User: The target is a DnaK suppressor protein-like N-terminal domain-containing protein from a Gammaproteobacteria bacterium: MSRDKEKISTEITELRKQRDSLRNRLEAIEQDYKKGLSADSEERAIQLENADVLEGIAKATAEELHRIEDRLSKLTDTLAE

The starting binder is an antibody Fv: VH: EVKLVESGGGLVKPGGSLKLSCAASGFTVLGSTMSWVRQSPEKRLEWVAEVKRYINIKYYPDTVTGRFTISRDNAKNILYLEMSSLRSEDTAMYYCTRSSRSLGQGGYFDYWGQGTLVTVSA VL: DILLTQSPASLSASVGETVTITCRASENVLEYFAWYQQKQGKSPQLLVYNADKLAEGVPSRFSGSGSDTQFSLKINTLQPEDFGTYYCQHSFNNRRTFGGGTKLEIK

Folding the sequences together gives this model.
Amino acid sequence: MSRDKEKISTEITELRKQRDSLRNRLEAIEQDYKKGLSADSEERAIQLENADVLEGIAKATAEELHRIEDRLSKLTDTLAE
Amino acid sequence: EVKLVESGGGLVKPGGSLKLSCAASGFTVLGSTMSWVRQSPEKRLEWVAEVKRYINIKYYPDTVTGRFTISRDNAKNILYLEMSSLRSEDTAMYYCTRSSRSLGQGGYFDYWGQGTLVTVSA
Amino acid sequence: DILLTQSPASLSASVGETVTITCRASENVLEYFAWYQQKQGKSPQLLVYNADKLAEGVPSRFSGSGSDTQFSLKINTLQPEDFGTYYCQHSFNNRRTFGGGTKLEIK
Repeated sequence: MSRDKEKISTEITELRKQRDSLRNRLEAIEQDYKKGLSADSEERAIQLENADVLEGIAKATAEELHRIEDRLSKLTDTLAE
Repeated sequence: EVKLVESGGGLVKPGGSLKLSCAASGFTVLGSTMSWVRQSPEKRLEWVAEVKRYINIKYYPDTVTGRFTISRDNAKNILYLEMSSLRSEDTAMYYCTRSSRSLGQGGYFDYWGQGTLVTVSA
Repeated sequence: DILLTQSPASLSASVGETVTITCRASENVLEYFAWYQQKQGKSPQLLVYNADKLAEGVPSRFSGSGSDTQFSLKINTLQPEDFGTYYCQHSFNNRRTFGGGTKLEIK
């Protein structure tokens, strides 16, 4: 494997780790939202005020995940050449 | 048992609007990633809307963006598809579909209803 | 858009044969790939997800393989209930696109 292909393979490994981390963040945000749905009426009202913030964070995290996956797609193509 | 029953299809003129419903049983619509997939008369399948489980994040293909809206009524356990500015190429069988996968995972349609027919014709 | 080119468009085979259906993506979709079966008059049913994982209840004579741009569905020892139409699908980057379908008919 050439030096260039070895560097690409290392970057793929790092990006897969970043992908896993972003997936874990999204799952944690889902669990936080789910937890708010089961709270009593007063606690639920406070948590519903945070729903727009959680959706914003989840959307931004999903967009970063998209960028990582697009980069993985391109690097995987380059490595196969 | 998981069951998805679509309704609300029919004949509509171009430029018209229609709202489809999907009654779900055996699971909660809120706890599942829900989608609409349509099948043309030529038997082509096209995904047209998705809403992620728990979090109200929605995705659409470019072919329907701005014209279709997916939503859910968690109390009634119903998924909706609101369609506007309908065109003849929107003629299809519309299926309600389910996935248990999270926001960061791929969308695969593991349960399908029987479909409801939408015909857009002058 | 990522296009899926599914081959062949139709296929005739006898019970007991082994068949392979292929799907090529116009861009690399990594492992985000699925296969569906649709019997005449019925809605589609998921067979394979994540390229090579069988959905619940799917017989082991079905198998998926591939990654990136090239994917295959193999059906070993065809049974009478396997005839119908098969669709591939990718789910890369919150997009979902289907192939054109393969109609599998009894010879």

Where does it sit?

Advisor: It lies across the target's helices. The heavy chain covers target residues including L26, E30, Y33 and A58, while the light chain meets target R19, R23 and the stretch from H66 to D77. All structures and binding outcomes here are computed, not measured. Numbering runs sequentially along each chain, and residues without a heavy-chain or light-chain label belong to the target.

User: What does light-chain F92->V do?

Advisor: The phenylalanine, in CDR-L3, rests against target E69 and S73. This substitution is computed to be strongly unfavorable relative to the parent, meaning the best design so far. The mutant cannot be placed reliably, so its contacts are unknown. Valine may be too short to reach the helix.

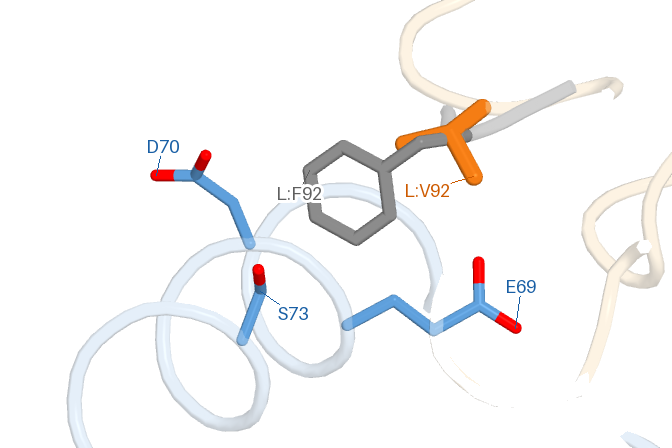
Light-chain F92->V is shown with target E69, D70 and S73, with the old side chain gray, the new one orange and target residues blue. Dashes in these pictures mark polar contacts in a single prediction; only those that persist from model to model count as bonds in the text.

User: What about light-chain Y32->I?

Advisor: This CDR-L1 tyrosine hydrogen-bonds to target R19, R23 and E69, and also lies against E69. Isoleucine is computed to be unfavorable. The antibody adopts another pose, in which the new residue makes no consistent contact. A hydrocarbon side chain cannot replace those hydrogen bonds, which probably help position the loop.

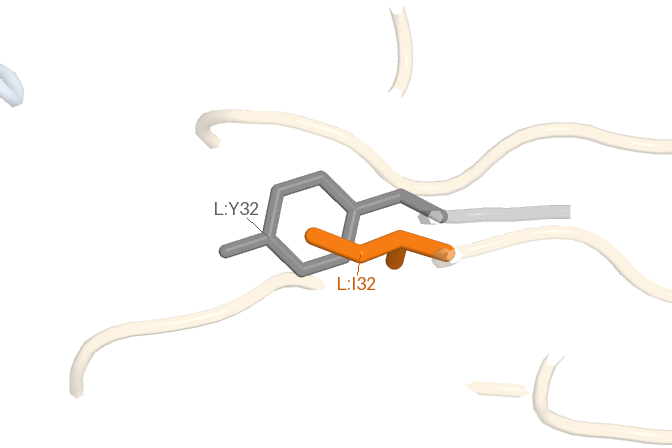
Light-chain Y32->I is shown with the parent overlaid on the mutant's pose and no target residue near enough to draw.

User: And light-chain Y32->A?

Advisor: Alanine replaces the same tyrosine between target R19, R23 and E69. The result is computed to be highly unfavorable, and no dependable pose emerges. Removing both ring and hydroxyl likely leaves a gap among these charged side chains.

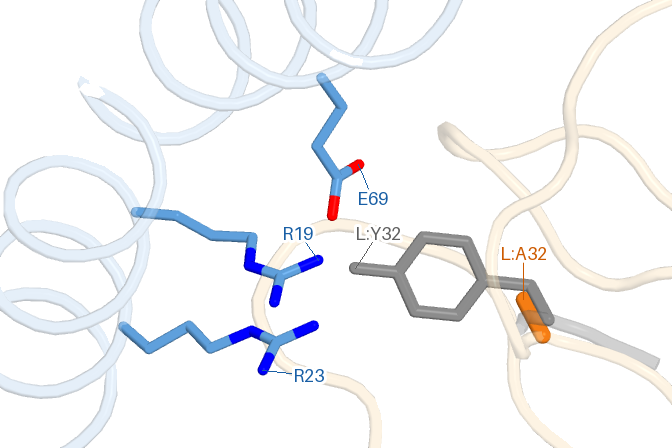
Light-chain Y32->A is overlaid on the parent's pose beside target R19, R23 and E69.

User: How does light-chain E31->W fare?

Advisor: The glutamate, also in CDR-L1, forms a salt bridge with target R19. Tryptophan here is computed to be very unfavorable. The antibody's placement becomes uncertain, plausibly because a bulky neutral ring offers the arginine no opposite charge.

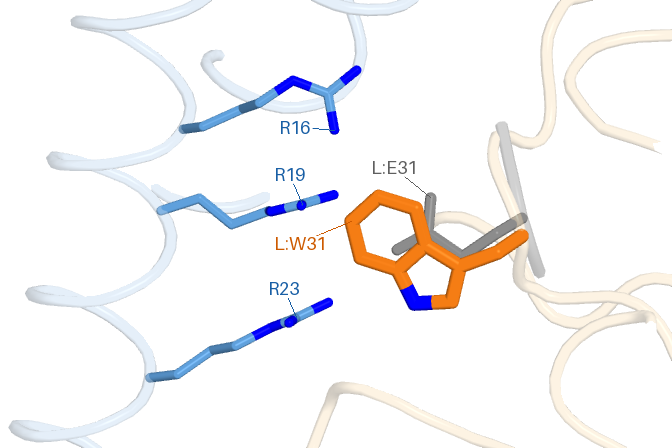
Light-chain E31->W is overlaid on the parent's pose near target R16, R19 and R23.

User: What happens with heavy-chain Y59->R?

Advisor: This CDR-H2 tyrosine only grazes target A62. The mutant is computed to be strongly unfavorable and has no trustworthy pose. So faint a contact does not explain the result. The ring might support the antibody's own loops, or the added charge might be poorly tolerated.

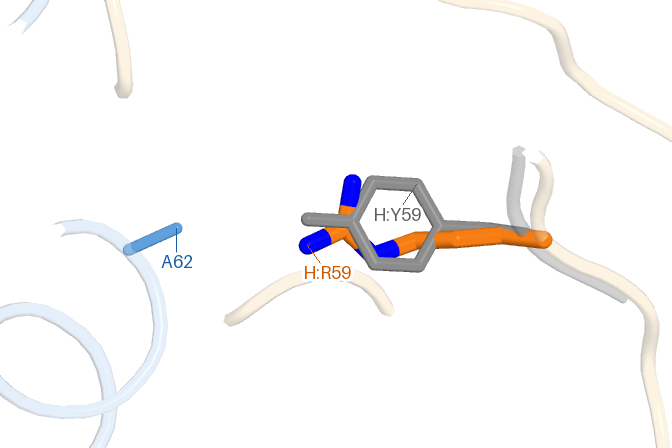
Heavy-chain Y59->R is overlaid on the parent's pose next to target A62.

User: And heavy-chain Y54->R?

Advisor: In the parent, this CDR-H2 ring leans on target Y33 and K34. Arginine is computed to be unfavorable. It lies against E30, Y33 and K34 and hydrogen-bonds to the backbone of E30 and Y33, but heavy-chain L103 loses its backbone hydrogen bond to E30. The new bonds apparently do not repay that loss and the exchange of a rigid ring for a flexible charged chain.

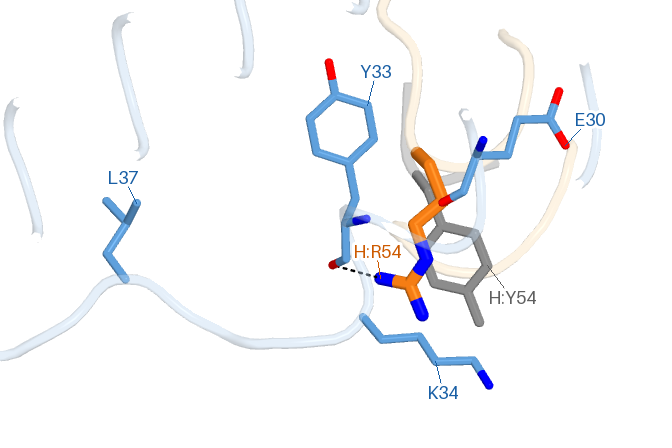
Heavy-chain Y54->R appears with target E30, Y33, K34 and L37.

User: What does heavy-chain I55->L give?

Advisor: The isoleucine, in CDR-H2, sits among target I29, E30, Y33, E55 and A58. Leucine is computed to be favorable, and this mutant becomes the parent. The leucine contacts target Y33 and E55, while heavy-chain Y54 gains packing against E30. Moving the side chain's branch point outward may let the neighboring ring settle better, even though leucine itself touches less of the target.

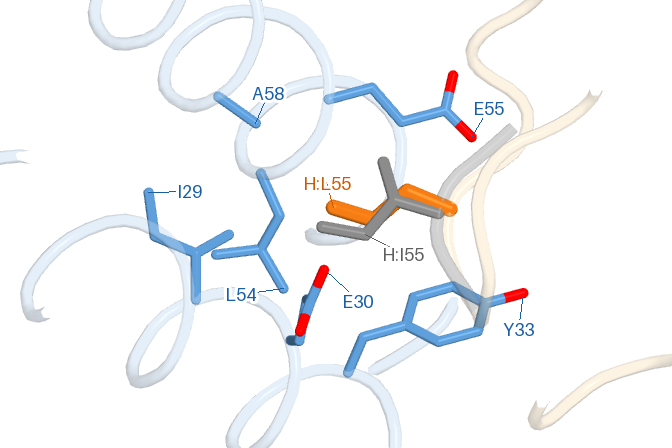
Heavy-chain I55->L appears among target I29, E30, Y33, L54, E55 and A58.

User: On that parent, what about light-chain Y32->W?

Advisor: The tyrosine still links target R19, R23 and E69. This substitution is computed to be markedly unfavorable. The antibody sits differently, and tryptophan finds no lasting contact. Its larger ring probably cannot reproduce the tyrosine's hydrogen-bond geometry.

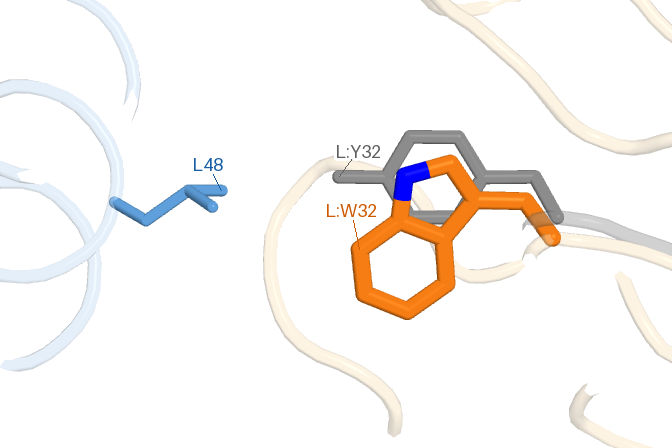
Light-chain Y32->W is shown with target L48, with the parent overlaid on the mutant's pose.

User: And light-chain E31->D?

Advisor: This shortens the side chain paired with target R19 while keeping its charge. It is computed to be strongly unfavorable. Aspartate forms salt bridges with R19 and R23, but lies near the like-charged target D20, and the pose shifts. Heavy-chain T28 now touches G36, and heavy-chain R53 trades packing on E30 for packing on Y33 and a salt bridge to target E55. Heavy-chain Y54 loses its packing against E30 and K34. Repulsion and this rearrangement likely outweigh the added bridges.

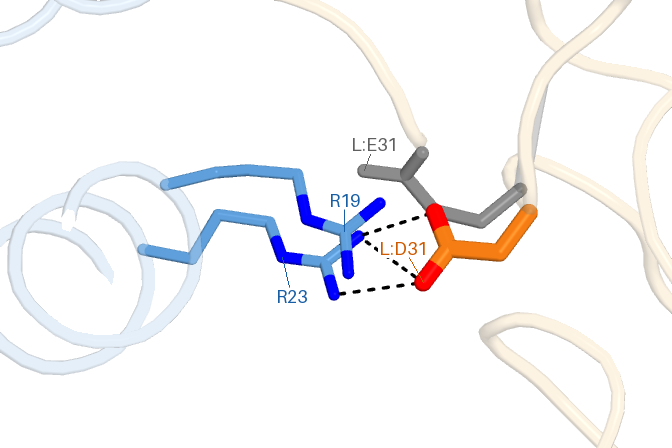
Light-chain E31->D is shown with target R19 and R23, with the parent overlaid on the mutant's pose.

User: What if heavy-chain Y59->H and light-chain L30->S come together?

Advisor: The tyrosine brushes target A62, and the leucine, in CDR-L1, nestles against L72 and S73. The pair is computed to be highly unfavorable. In a changed pose, histidine has no persistent contact and serine just reaches target R44. This mutant alone cannot apportion the damage.

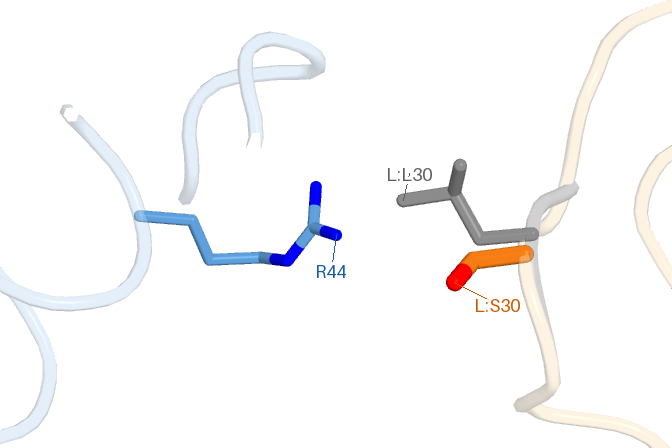
Light-chain L30->S is shown with target R44, with the parent overlaid on the mutant's pose.

User: What does light-chain L30->S do alone?

Advisor: Only the leucine against target L72 and S73 changes, and that is computed to be very unfavorable too. The pose again differs, with serine making no steady contact, which suggests that leucine is a hydrophobic anchor. This substitution is enough for a large predicted loss, leaving the effect of heavy-chain Y59->H unresolved.

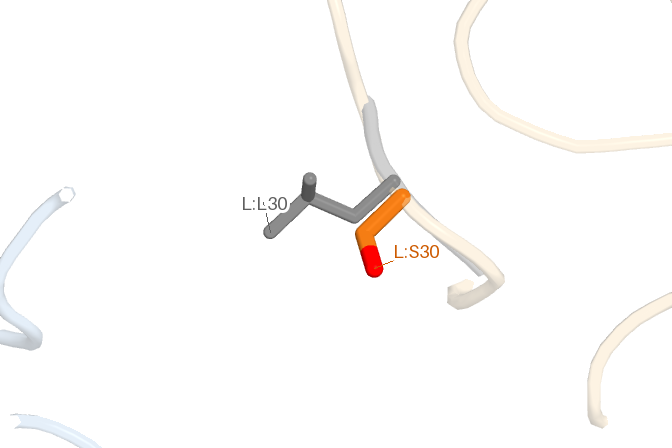
Light-chain L30->S is shown with the parent overlaid on the mutant's pose and no target residue within drawing range.

User: How about light-chain Y32->Q with light-chain N93->S?

Advisor: The tyrosine bonds to target R19, R23 and E69. In this parent, the CDR-L3 asparagine rests on H66 and hydrogen-bonds to H66 and D70. Together the substitutions are computed to be strongly unfavorable. Glutamine only skims the tyrosine's partners, and serine hardly reaches H66, E69 and D70. The polar network appears to loosen, though neither substitution is isolated.

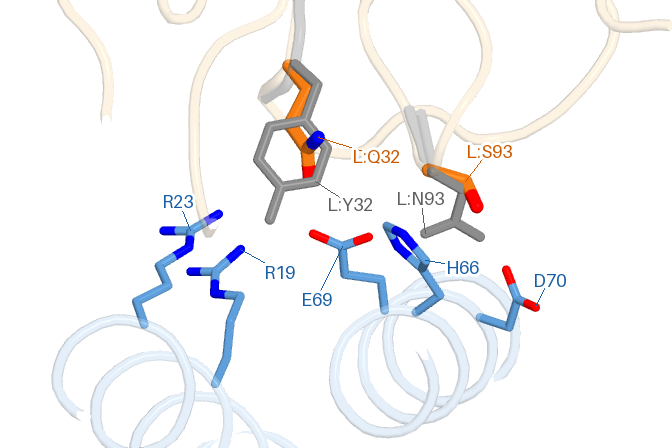
Light-chain Y32->Q and N93->S appear with target R19, R23, H66, E69 and D70.

User: And light-chain F92->K with light-chain N93->S?

Advisor: The phenylalanine lies against target E69 and S73, and the asparagine bonds to H66 and D70. This combination is computed to be favorable, so both substitutions join heavy-chain I55->L in the parent. Lysine keeps the packing against E69, forms a salt bridge with D70 and hydrogen-bonds to S73. Serine touches H66 and hydrogen-bonds to E69, and light-chain L30 gains contact with E69. A long side chain with a positive tip plausibly suits this acidic patch, but the credit belongs to the pair.

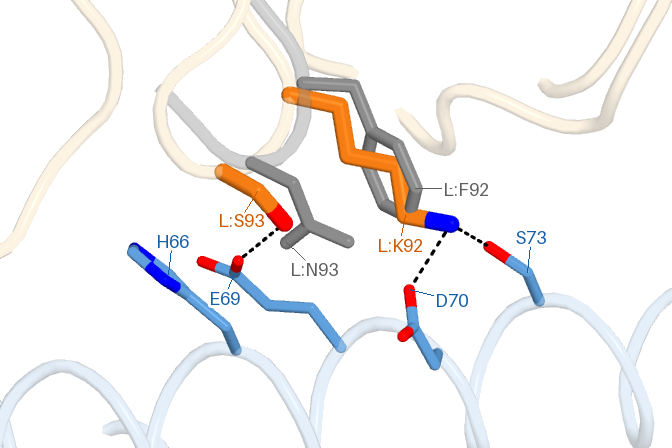
Light-chain F92->K and N93->S appear with target H66, E69, D70 and S73.

User: What does light-chain Y32->F do?

Advisor: It removes just the hydroxyl from the tyrosine that bonds to target R19, R23 and E69. The change is computed to be highly unfavorable, with no reliable pose. Since the ring remains, the hydroxyl's hydrogen bonds are the likely requirement, consistent with the other replacements here.

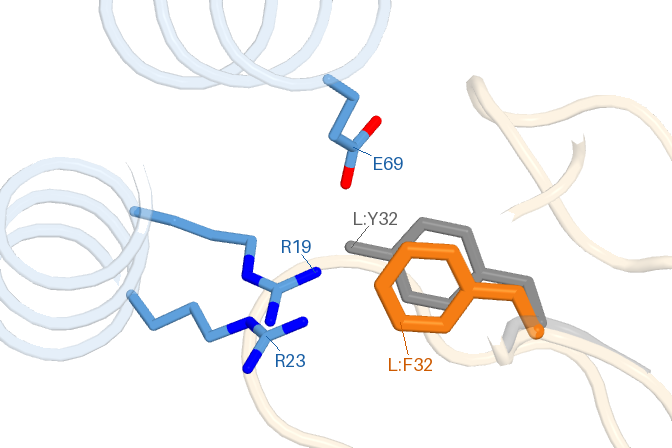
Light-chain Y32->F is overlaid on the parent's pose beside target R19, R23 and E69.

User: And light-chain L30->G?

Advisor: The leucine now lies against target E69 and L72. Glycine is computed to be strongly unfavorable. The antibody takes a different pose, where glycine holds no stable contact. As with serine, lost hydrophobic packing is the likely cause, perhaps compounded by a more flexible loop.

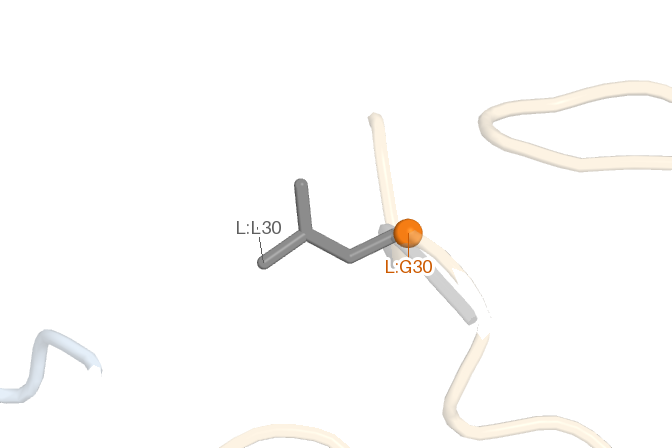
Light-chain L30->G is shown with the parent overlaid on the mutant's pose and no target residue close enough to draw.

User: Which design comes out best overall?

Advisor: The one carrying heavy-chain I55->L, light-chain F92->K and light-chain N93->S. It is computed to be far more favorable than the start, and its interface is predicted with confidence.

Its sequence is: VH: EVKLVESGGGLVKPGGSLKLSCAASGFTVLGSTMSWVRQSPEKRLEWVAEVKRYLNIKYYPDTVTGRFTISRDNAKNILYLEMSSLRSEDTAMYYCTRSSRSLGQGGYFDYWGQGTLVTVSA VL: DILLTQSPASLSASVGETVTITCRASENVLEYFAWYQQKQGKSPQLLVYNADKLAEGVPSRFSGSGSDTQFSLKINTLQPEDFGTYYCQHSKSNRRTFGGGTKLEIK

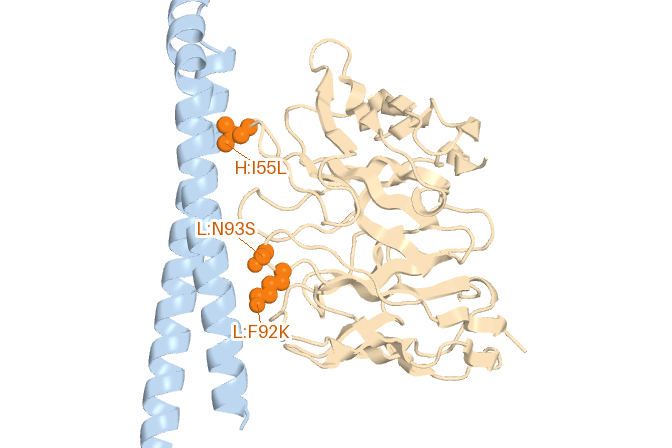
The whole final complex is shown with the target pale blue, the binder pale orange and side chains that differ from the start as orange spheres.

User: What does this target want from a binder?

Advisor: In CDR-L1, the predictions favor light-chain Y32 with its hydroxyl among target R19, R23 and E69, light-chain E31 with the length and charge to pair with R19, and hydrophobic light-chain L30 against L72. In CDR-L3, they favor a long positive side chain beside a small polar one, light-chain K92 and S93, facing H66, E69, D70 and S73.

Around target Y33, they favor aromatic heavy-chain Y54 and aliphatic heavy-chain L55. The modelled interface also includes heavy-chain R53 paired with E30, nonpolar packing from heavy-chain L30, I57 and L103, and hydrogen bonds from light-chain N28 to target S73, T76 and D77, though no mutant tests these.

The predictions argue against replacing light-chain Y32 or E31, even with close relatives, against shrinking light-chain L30, against valine at light-chain position 92, and against arginine at heavy-chain positions 54 and 59. They favor new polar contacts where the pose and the surrounding interactions are preserved.